# Substitutions in a nanobody designed against the FKBP-type domain of trigger factor

The target is the FKBP-type peptidyl-prolyl isomerase domain of trigger factor from Finegoldia magna. Its site is a hydrophobic pocket lined with aromatic side chains and bordered by loops and a strand that carry acidic residues.

Target sequence: NDTVSINFKGFVDDKAFDGGEAEDYELVLGSHTFIPGFEEQIVGHNAGDEFDVNVKFPEDYHEDSLKGKDAKFECKINSIKEKVLP

Starting nanobody sequence: QVQLVESGGGLAQAGGSLRLSCAASGRTESIRDMAWFRQPPGKEREFVAAGFGPPRGLYYADSVKGRFTISRDNAKNTVYLQMNSLKPEDTAVYYCAAQTRYSSYREERFDYWGQGTQVTVSS

Predicted structure:
């Protein structure tokens, strides 16, 4: 279960949506804290990679303006840390 | 800069329900997510529920899944925890917490904390 530091910026209908961006987010792969399909598209990338994640917000998502919407997140991996204690 | 005030705690019987509220005031525009934690007697504080900031989904500790529901008002200043099918093991001080930068749900990643509200569940 690696931890990635990731930047992302989300778009719906090619427009950035409020609250959909972060820098230096610590995401633990396998935590399943992001909507389905997101972290699966991060697997296989390396630090420094820039790529898009394409996902659909669930129909029952807690933010009404995003329910059922297709979104693109422009992503960059800043670093990858293994969970290993010294 | 941000104040969090919990309410709604009290006594419940096993199988009963309680609804907690957490009202945020001050510089609430700086809040990226809010969460519930709890501290059972003699135990360390533990995560309960969070997940309002996209692209997060609502996320619950295994011990409360299916029984507790986190929600928030339209103004995004008040967060609720609906606690159903209460068990004596749910007895704890419940804390509301806020983070101003998206991060994991480790408690050290939360910048603001309420004073807590006691929930006691009797058998």
């Amino acid at each position: 279960n690696d931890t990635v530091s990731i930047n992302f910026k989300g778009f719906v209908d090619d427009k950035a949506f409020d609250g959909g961006e972060a820098e230096d987010y610590e995401l633990v792969l396998g935590s399943h804290t992001f909507i389905p399909g997101f972290e699966e598209q991060i697997v296989g990338h390396n630090a420094g990679d820039e790529f898009d994640v394409n996902v659909k917000f669930p129909e029952d998502y807690h933010e009404d303006s995003l329910k059922g919407k297709d979104a693109k997140f422009e992503c960059k991996i800043n670093s990858i840390k293994e969970k290993v204690l010294p | 800069q941000v104040q969090l005030v919990e309410s709604g705690g009290g006594l419940a019987q096993a199988g009963g329900s309680l609804r907690l509220s957490c009202a945020a005031s001050g510089r609430t525009e700086s809040i990226r997510d809010m969460a519930w934690f709890r501290q059972p007697p003699g135990k360390e504080r533990e995560f309960v529920a969070a997940g309002f900031g996209p692209p997060r989904g609502l996320y619950y500790a295994d011990s409360v899944k299916g029984r507790f529901t986190i929600s928030r008002d339209n103004a995004k200043n008040t967060v609720y925890l609906q606690m159903n099918s209460l068990k004596p093991e749910d007895t704890a001080v419940y804390y509301c917490a806020a983070q101003t930068r998206y991060s994991s749900y480790r408690e050290e990643r939360f910048d603001y904390w309420g004073q807590g509200t006691q929930v006691t569940v009797s058998s």

Residues are numbered sequentially along each chain, not by an antibody numbering scheme. All structures and binding outcomes here are computed predictions, with no assay behind them. Each mutant is made from the running best, initially the starting nanobody, and compared with it. Substitutions are always in the binder.

## 1. Pro55→Leu, Arg101→Ser and Arg106→Lys

Pro55 in CDR2 sits among the target's Phe8, Phe34, Ile35, Phe38 and Phe73, and its backbone hydrogen-bonds to that of Ile35. In CDR3, Arg101 binds the target's Glu23 backbone and forms a salt bridge with Asp24, while Arg106 pairs with Glu26.

Introducing these substitutions is predicted to lower binding sharply. No reliable pose emerges, and the loss cannot be assigned to any one change. The starting design remains the running best.

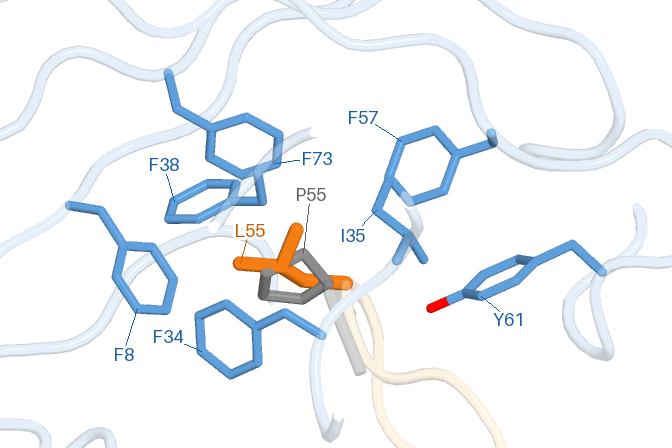
Pro55→Leu near the target's Phe8, Phe34 and Ile35, with the old side chain gray, the new one orange and target residues blue. Each close-up shows one of several predicted models, with close polar atoms joined by dashes; the discussion ignores those that don't recur across predictions.

## 2. Pro55→Phe, Tyr102→Leu and Arg106→Lys

Pro55 fills the pocket, and Arg106 pairs with the target's Glu26. Tyr102 in CDR3 rests against the target's Phe8, Ala22 and Tyr25 and hydrogen-bonds to the Gly19 backbone.

This mutant is predicted to associate less readily than the running best and is set aside. Phe55 shifts toward the target's Gly10, Phe17, Gly20 and Phe57, away from Phe8 and Phe38. Leu102 loses the hydrogen bond and the Ala22 and Tyr25 contacts, whereas Lys106 preserves the salt bridge. Either altered fit could contribute.

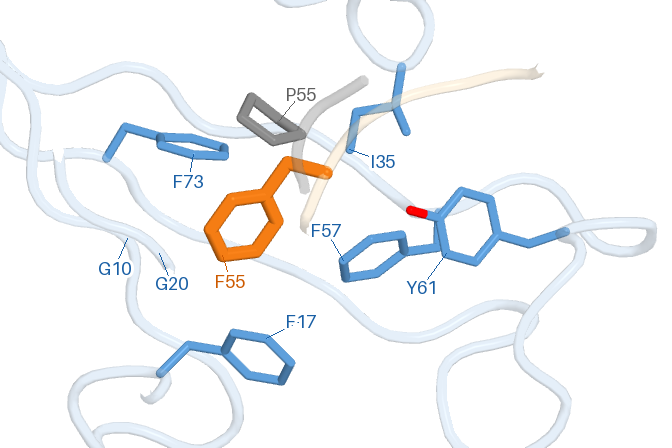
Pro55→Phe with the target's Phe17, Phe57 and Phe73.

## 3. Pro55→Val

This substitution replaces only the proline ring in the aromatic pocket.

Carrying it, the binder is predicted to bind worse than the running best, which stays in place. Val55 keeps the backbone bond to the target's Ile35 but no longer packs against Ile35 or Phe38, reaching Phe17 and Gly20 instead. Neighboring Pro54 loses the target's Phe17 and Phe57. Proline probably supplies a backbone constraint as well as a hydrophobic surface.

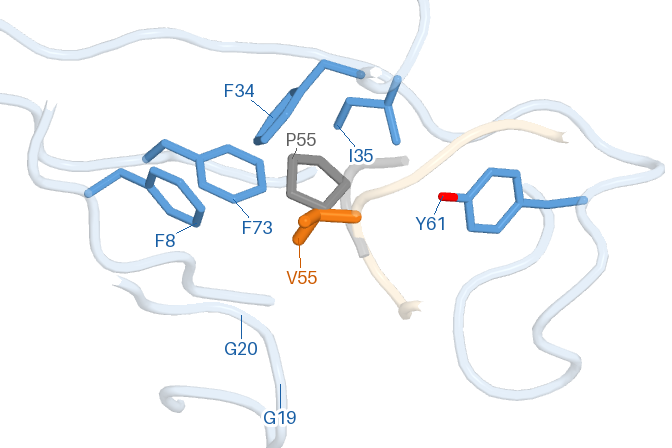
Pro55→Val with the target's Phe8, Phe34 and Ile35.

## 4. Phe52→Leu, Gly57→Asn and Tyr102→Trp

In CDR2, Phe52 packs against the target's His62 and bonds to it through the backbone, and Gly57 makes a backbone hydrogen bond with Thr33. Tyr102 touches the target's Phe8, Gly19, Ala22 and Tyr25.

Predicted binding strength seems lower than for the running best, so the substitutions are dropped. Asn57 adds hydrogen bonds to the target's His32 and Phe34 backbones, but Leu52 loses its packing on His62 and Trp102 loses Phe8 and Gly19. The binder's Tyr59 and Lys76 also disengage. These losses may together outweigh the new bonds.

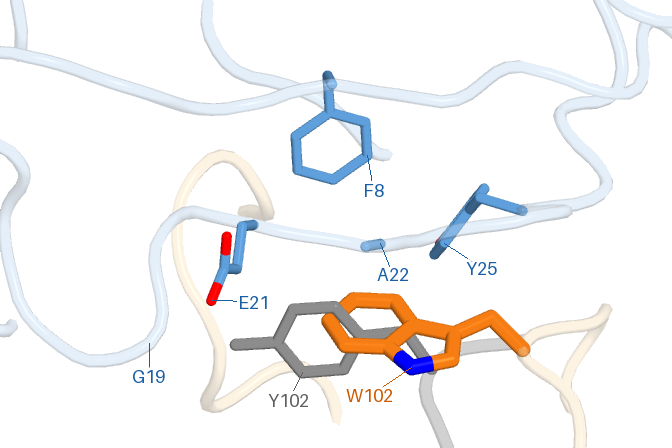
Tyr102→Trp with the target's Phe8, Ala22 and Tyr25.

## 5. Gly51→Asn, Arg56→Gln and Gly57→Ile

The two CDR2 glycines make backbone hydrogen bonds to the target, Gly51 to His62 and Gly57 to Thr33. Arg56 lies against the target's Tyr25 and Phe34 and hydrogen-bonds to Tyr25 and Tyr61.

This binder should, by prediction, bind far less avidly than the running best, and it is discarded. Its position on the target is uncertain. Replacing both glycines may distort the loop, although the effect of Gln56 cannot be separated.

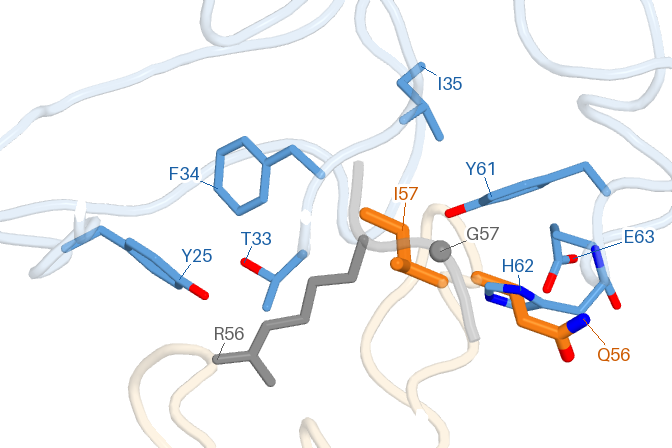
Arg56→Gln and Gly57→Ile, laid onto the earlier design's pose, near the target's Tyr25, Thr33 and Tyr61.

## 6. Pro55→Phe

The pocket proline again becomes phenylalanine, now with no other change.

The predicted consequence is that binding worsens greatly, and the running best stands. No dependable pose is found. A large ring on a freer backbone may fit poorly, but the contacts do not explain why mutant 2 suffers less with the same substitution.

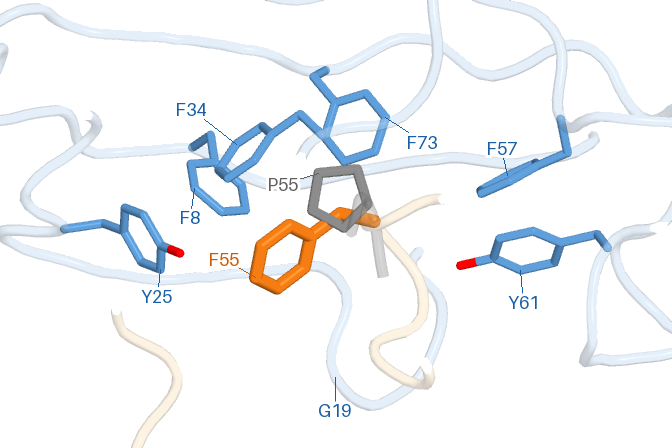
Pro55→Phe with the target's Phe8, Phe34 and Phe73.

## 7. Arg106→Leu

Arg106 in CDR3 forms a salt bridge with Glu26, on a target strand.

Introducing leucine is predicted to lower binding, and it is not kept. The pose is too uncertain for contacts to be read. Leucine cannot pair with a carboxylate, so the likely cost is the loss of a polar partner for Glu26.

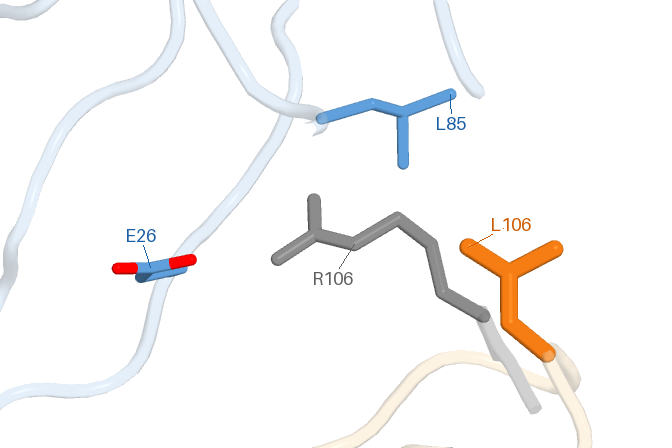
Arg106→Leu with the target's Glu26 and Leu85.

## 8. Ser103→Asn

Ser103 in CDR3 only grazes the target's Tyr25.

The mutant is predicted to associate more readily and becomes the running best. Asn103 hydrogen-bonds to the backbone of the target's Asp24 and Glu26 and packs against Tyr25. The binder's Ser104 now bonds to Glu26, although Tyr102 loses its bond to Gly19. An amide both donates and accepts hydrogen bonds, and its extra reach probably suits this exposed backbone.

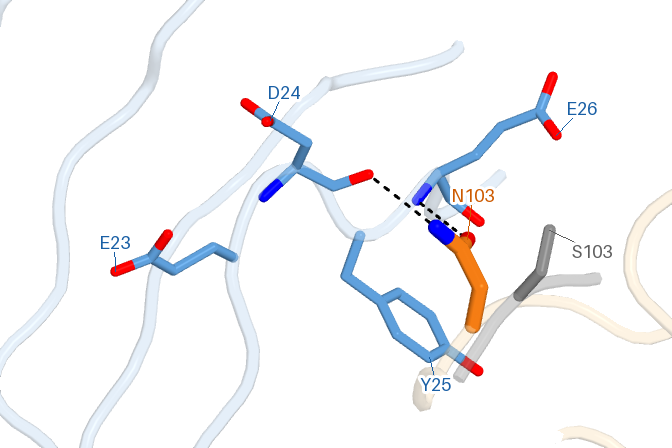
Ser103→Asn with the target's Asp24, Tyr25 and Glu26.

## 9. Pro54→Tyr

Pro54 in CDR2 touches the target's Phe17, Gly19, Phe57, Tyr61 and Leu66.

Carrying tyrosine here, the binder is predicted to bind like the running best, so proline stays. Tyr54 extends to the target's Gly20 and His62 and hydrogen-bonds to Glu63, but gives up Phe57, while the binder's Tyr102 loses Ala22. Gains and losses appear to balance.

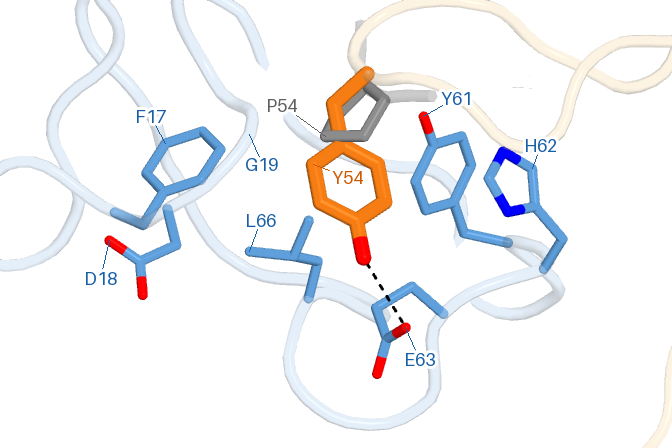
Pro54→Tyr with the target's Phe17, Tyr61 and Glu63.

## 10. Pro55→Leu

In the Asn103 background, Pro55 still contacts the target's Phe8, Phe34, Ile35, Phe38 and Phe73.

Predicted binding strength seems far lower with leucine, and the running best is unchanged. Leu55 retains all those contacts, and the loop gains backbone bonds to the target's Tyr61 and His62. However, the binder's Pro54 comes away from Phe57, Tyr61 and Leu66. Filling the pocket seems insufficient if the adjoining loop is unseated.

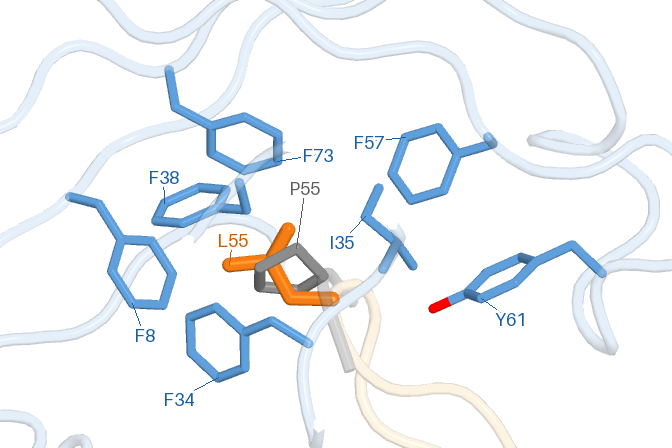
Pro55→Leu with the target's Phe8, Phe38 and Tyr61.

## 11. Ser104→Asn

Ser104 in CDR3 touches and hydrogen-bonds to the target's Glu26.

The binder with Asn104 is expected to bind more avidly, and it becomes the running best. Asn104 packs against the target's Tyr25 and bonds to the Glu26 backbone. A second amide along this strand probably accounts for the gain. The binder's Arg106 loses its salt bridge to Glu26, so that pair is dispensable in this background.

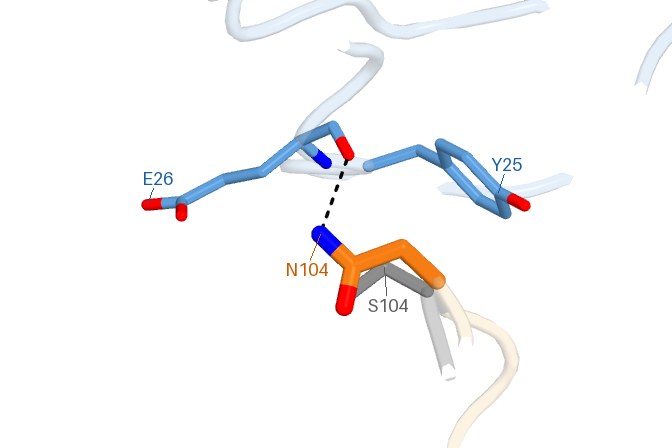
Ser104→Asn with the target's Tyr25 and Glu26.

## 12. Pro55→Leu, Leu58→Gln and Asn103→Ser

Pro55 occupies the pocket, Leu58 in CDR2 leans on the target's His62, and Asn103 binds the stretch from Asp24 to Glu26.

Here predicted binding worsens greatly, and none of the substitutions is retained. Leu55 fills the pocket, but the binder's Pro54 loses the target's Phe17 and Phe57. Gln58 hardly reaches His62, and Ser103 makes no lasting contact. Mutants 8 and 10 suggest that positions 103 and 55 both contribute, while the share of Gln58 is unknown.

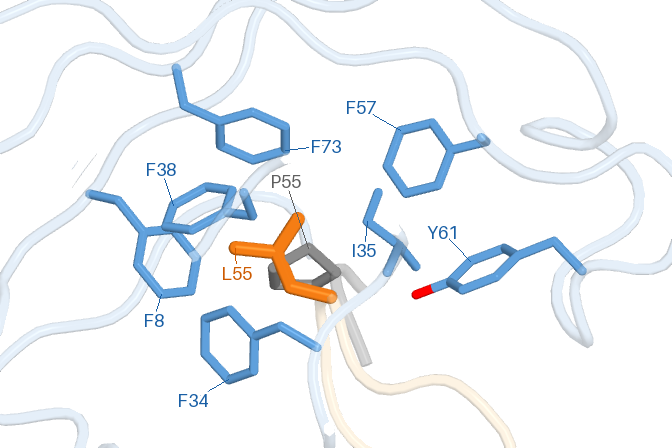
Pro55→Leu with the target's Phe34, Ile35 and Phe57.

## 13. Asn103→Tyr

Asn103 hydrogen-bonds to the target's Asp24 and Glu26 backbones and rests on Tyr25.

Introducing tyrosine is predicted to lower binding sharply, so asparagine stays. Tyr103 merely brushes Asp24 and Tyr25, and the binder's Asn104 loses Tyr25 too. As with serine, the backbone bonds are absent, suggesting that this position needs an amide's geometry more than it needs bulk.

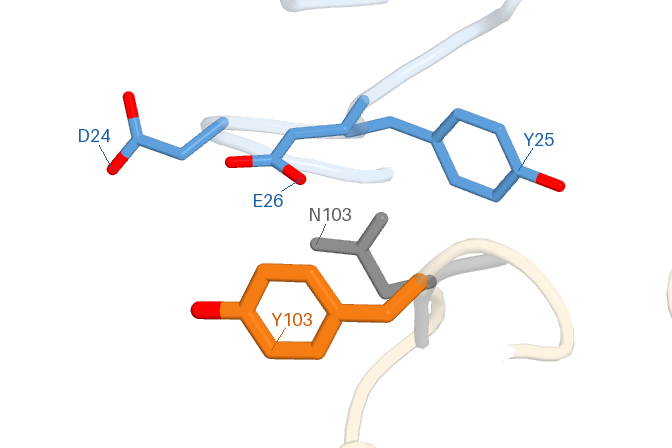
Asn103→Tyr with the target's Asp24, Tyr25 and Glu26.

## 14. Phe52→Tyr

In the running best, Phe52 hydrogen-bonds through its backbone to the target's His62.

The tyrosine mutant is predicted to associate far less readily and is set aside. It yields no trustworthy pose, and the known contacts do not explain why an added hydroxyl costs so much.

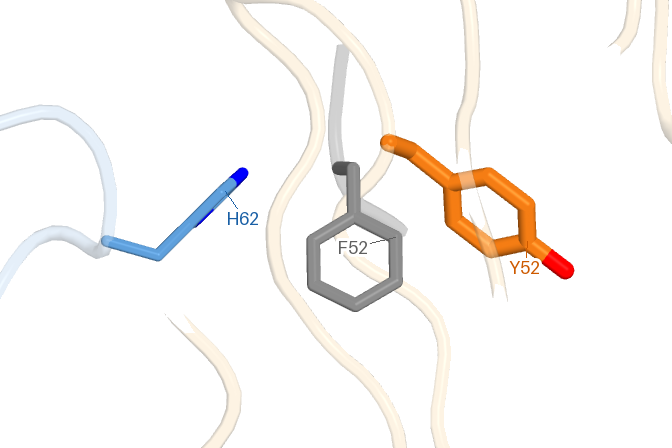
Phe52→Tyr with the target's His62.

## 15. Pro55→Ser

This substitution puts a small polar residue where proline meets the target's Phe8, Phe34, Ile35, Phe38 and Phe73.

Carrying serine, the binder is predicted to bind far worse than the running best, which is retained. Ser55 keeps the Ile35 backbone bond but packs only against Phe8 and Phe34. The binder's Pro54 again loses the target's Phe57, Tyr61 and Leu66. Serine probably both underfills the pocket and loosens the loop.

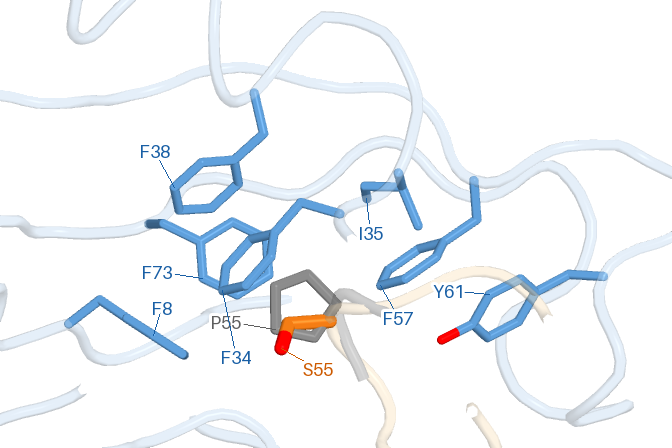
Pro55→Ser with the target's Phe8, Phe34 and Ile35.

## 16. Tyr59→Ser

Tyr59 in CDR2 lies against the target's Thr33.

Predicted binding strength seems level with the running best, and tyrosine is kept. Ser59 scarcely touches Thr33, which suggests that this peripheral packing contributes little.

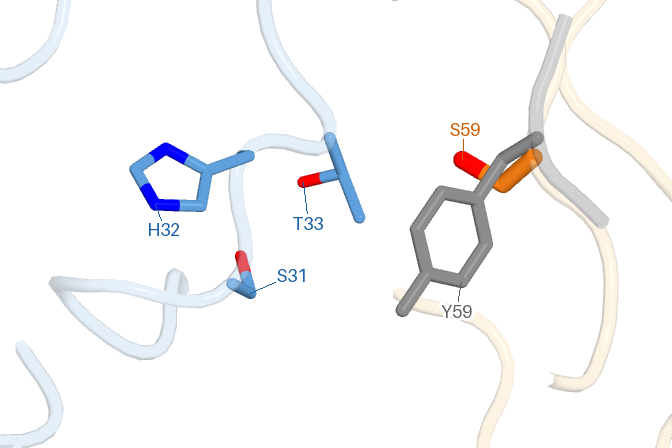
Tyr59→Ser with the target's Ser31, His32 and Thr33.

## 17. Pro54→Tyr, Arg56→Lys and Tyr105→His

Pro54 contacts the target's Phe17, Phe57, Tyr61 and Leu66. Arg56 packs against the target's Phe34 and hydrogen-bonds to Tyr25 and Tyr61, and Tyr105 in CDR3 rests on Thr33.

This binder is expected to bind far more avidly and becomes the running best. Tyr54 spreads across the target's Tyr61, His62 and Leu66 and bonds to Glu63, while the binder's Pro55 takes up Phe57. Lys56 packs against Tyr25 and Phe34, with backbone bonds to Tyr61 and His62, and His105 keeps Thr33. The binder's Arg101 loses its Asp24 salt bridge, and Tyr102 loses Phe8. Tyr54 alone is neutral in an earlier background, so the gain may be cooperative and cannot be credited to one substitution.

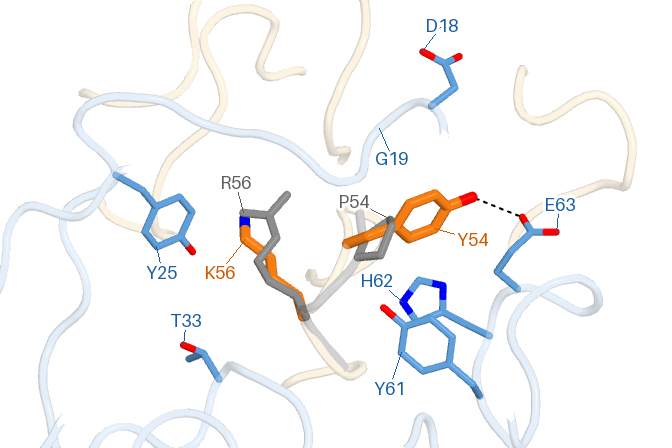
Pro54→Tyr and Arg56→Lys with the target's Tyr25, Tyr61, His62 and Glu63.

## The best design and what the target favors

Mutant 17 is the best overall, carrying Pro54→Tyr, Arg56→Lys, Ser103→Asn, Ser104→Asn and Tyr105→His. It is predicted to bind far better than the start, with a confidently modelled interface.

Final sequence: QVQLVESGGGLAQAGGSLRLSCAASGRTESIRDMAWFRQPPGKEREFVAAGFGYPKGLYYADSVKGRFTISRDNAKNTVYLQMNSLKPEDTAVYYCAAQTRYNNHREERFDYWGQGTQVTVSS

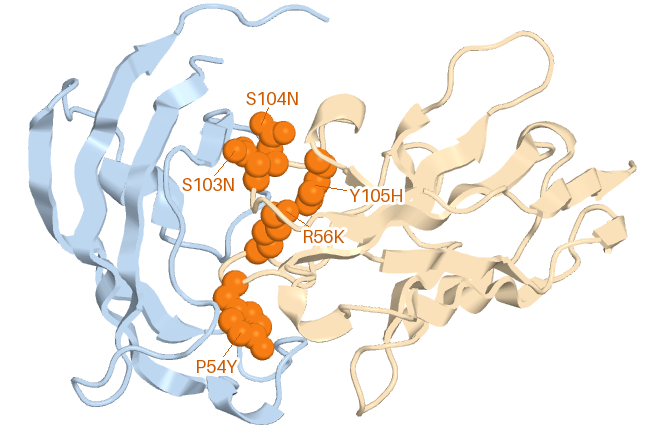
The final complex, with the target pale blue, the binder pale orange and side chains that differ from the start as orange spheres.

The predictions favor a CDR2 loop that holds Pro55 in the target's aromatic pocket, its backbone bonded to Ile35. Beside it, they favor Tyr54 and Lys56 in combination with His105 in CDR3. Position 54 also accepts proline, and position 59 tolerates a small side chain.

In CDR3, the predictions favor asparagines at 103 and 104, which bond to the target's backbone from Asp24 to Glu26 and pack against Tyr25. Basic residues complement the acidic rim, with the binder's Lys76 at Glu63 and Arg109 at Glu26, although individual salt bridges prove expendable.

The predictions argue against leucine, phenylalanine, valine or serine at 55, tyrosine at 52 or 103, and leucine at 106 as tested in the starting design. They also favor keeping Gly51, Gly57 and Tyr102, though less firmly, because those residues are changed only in combination.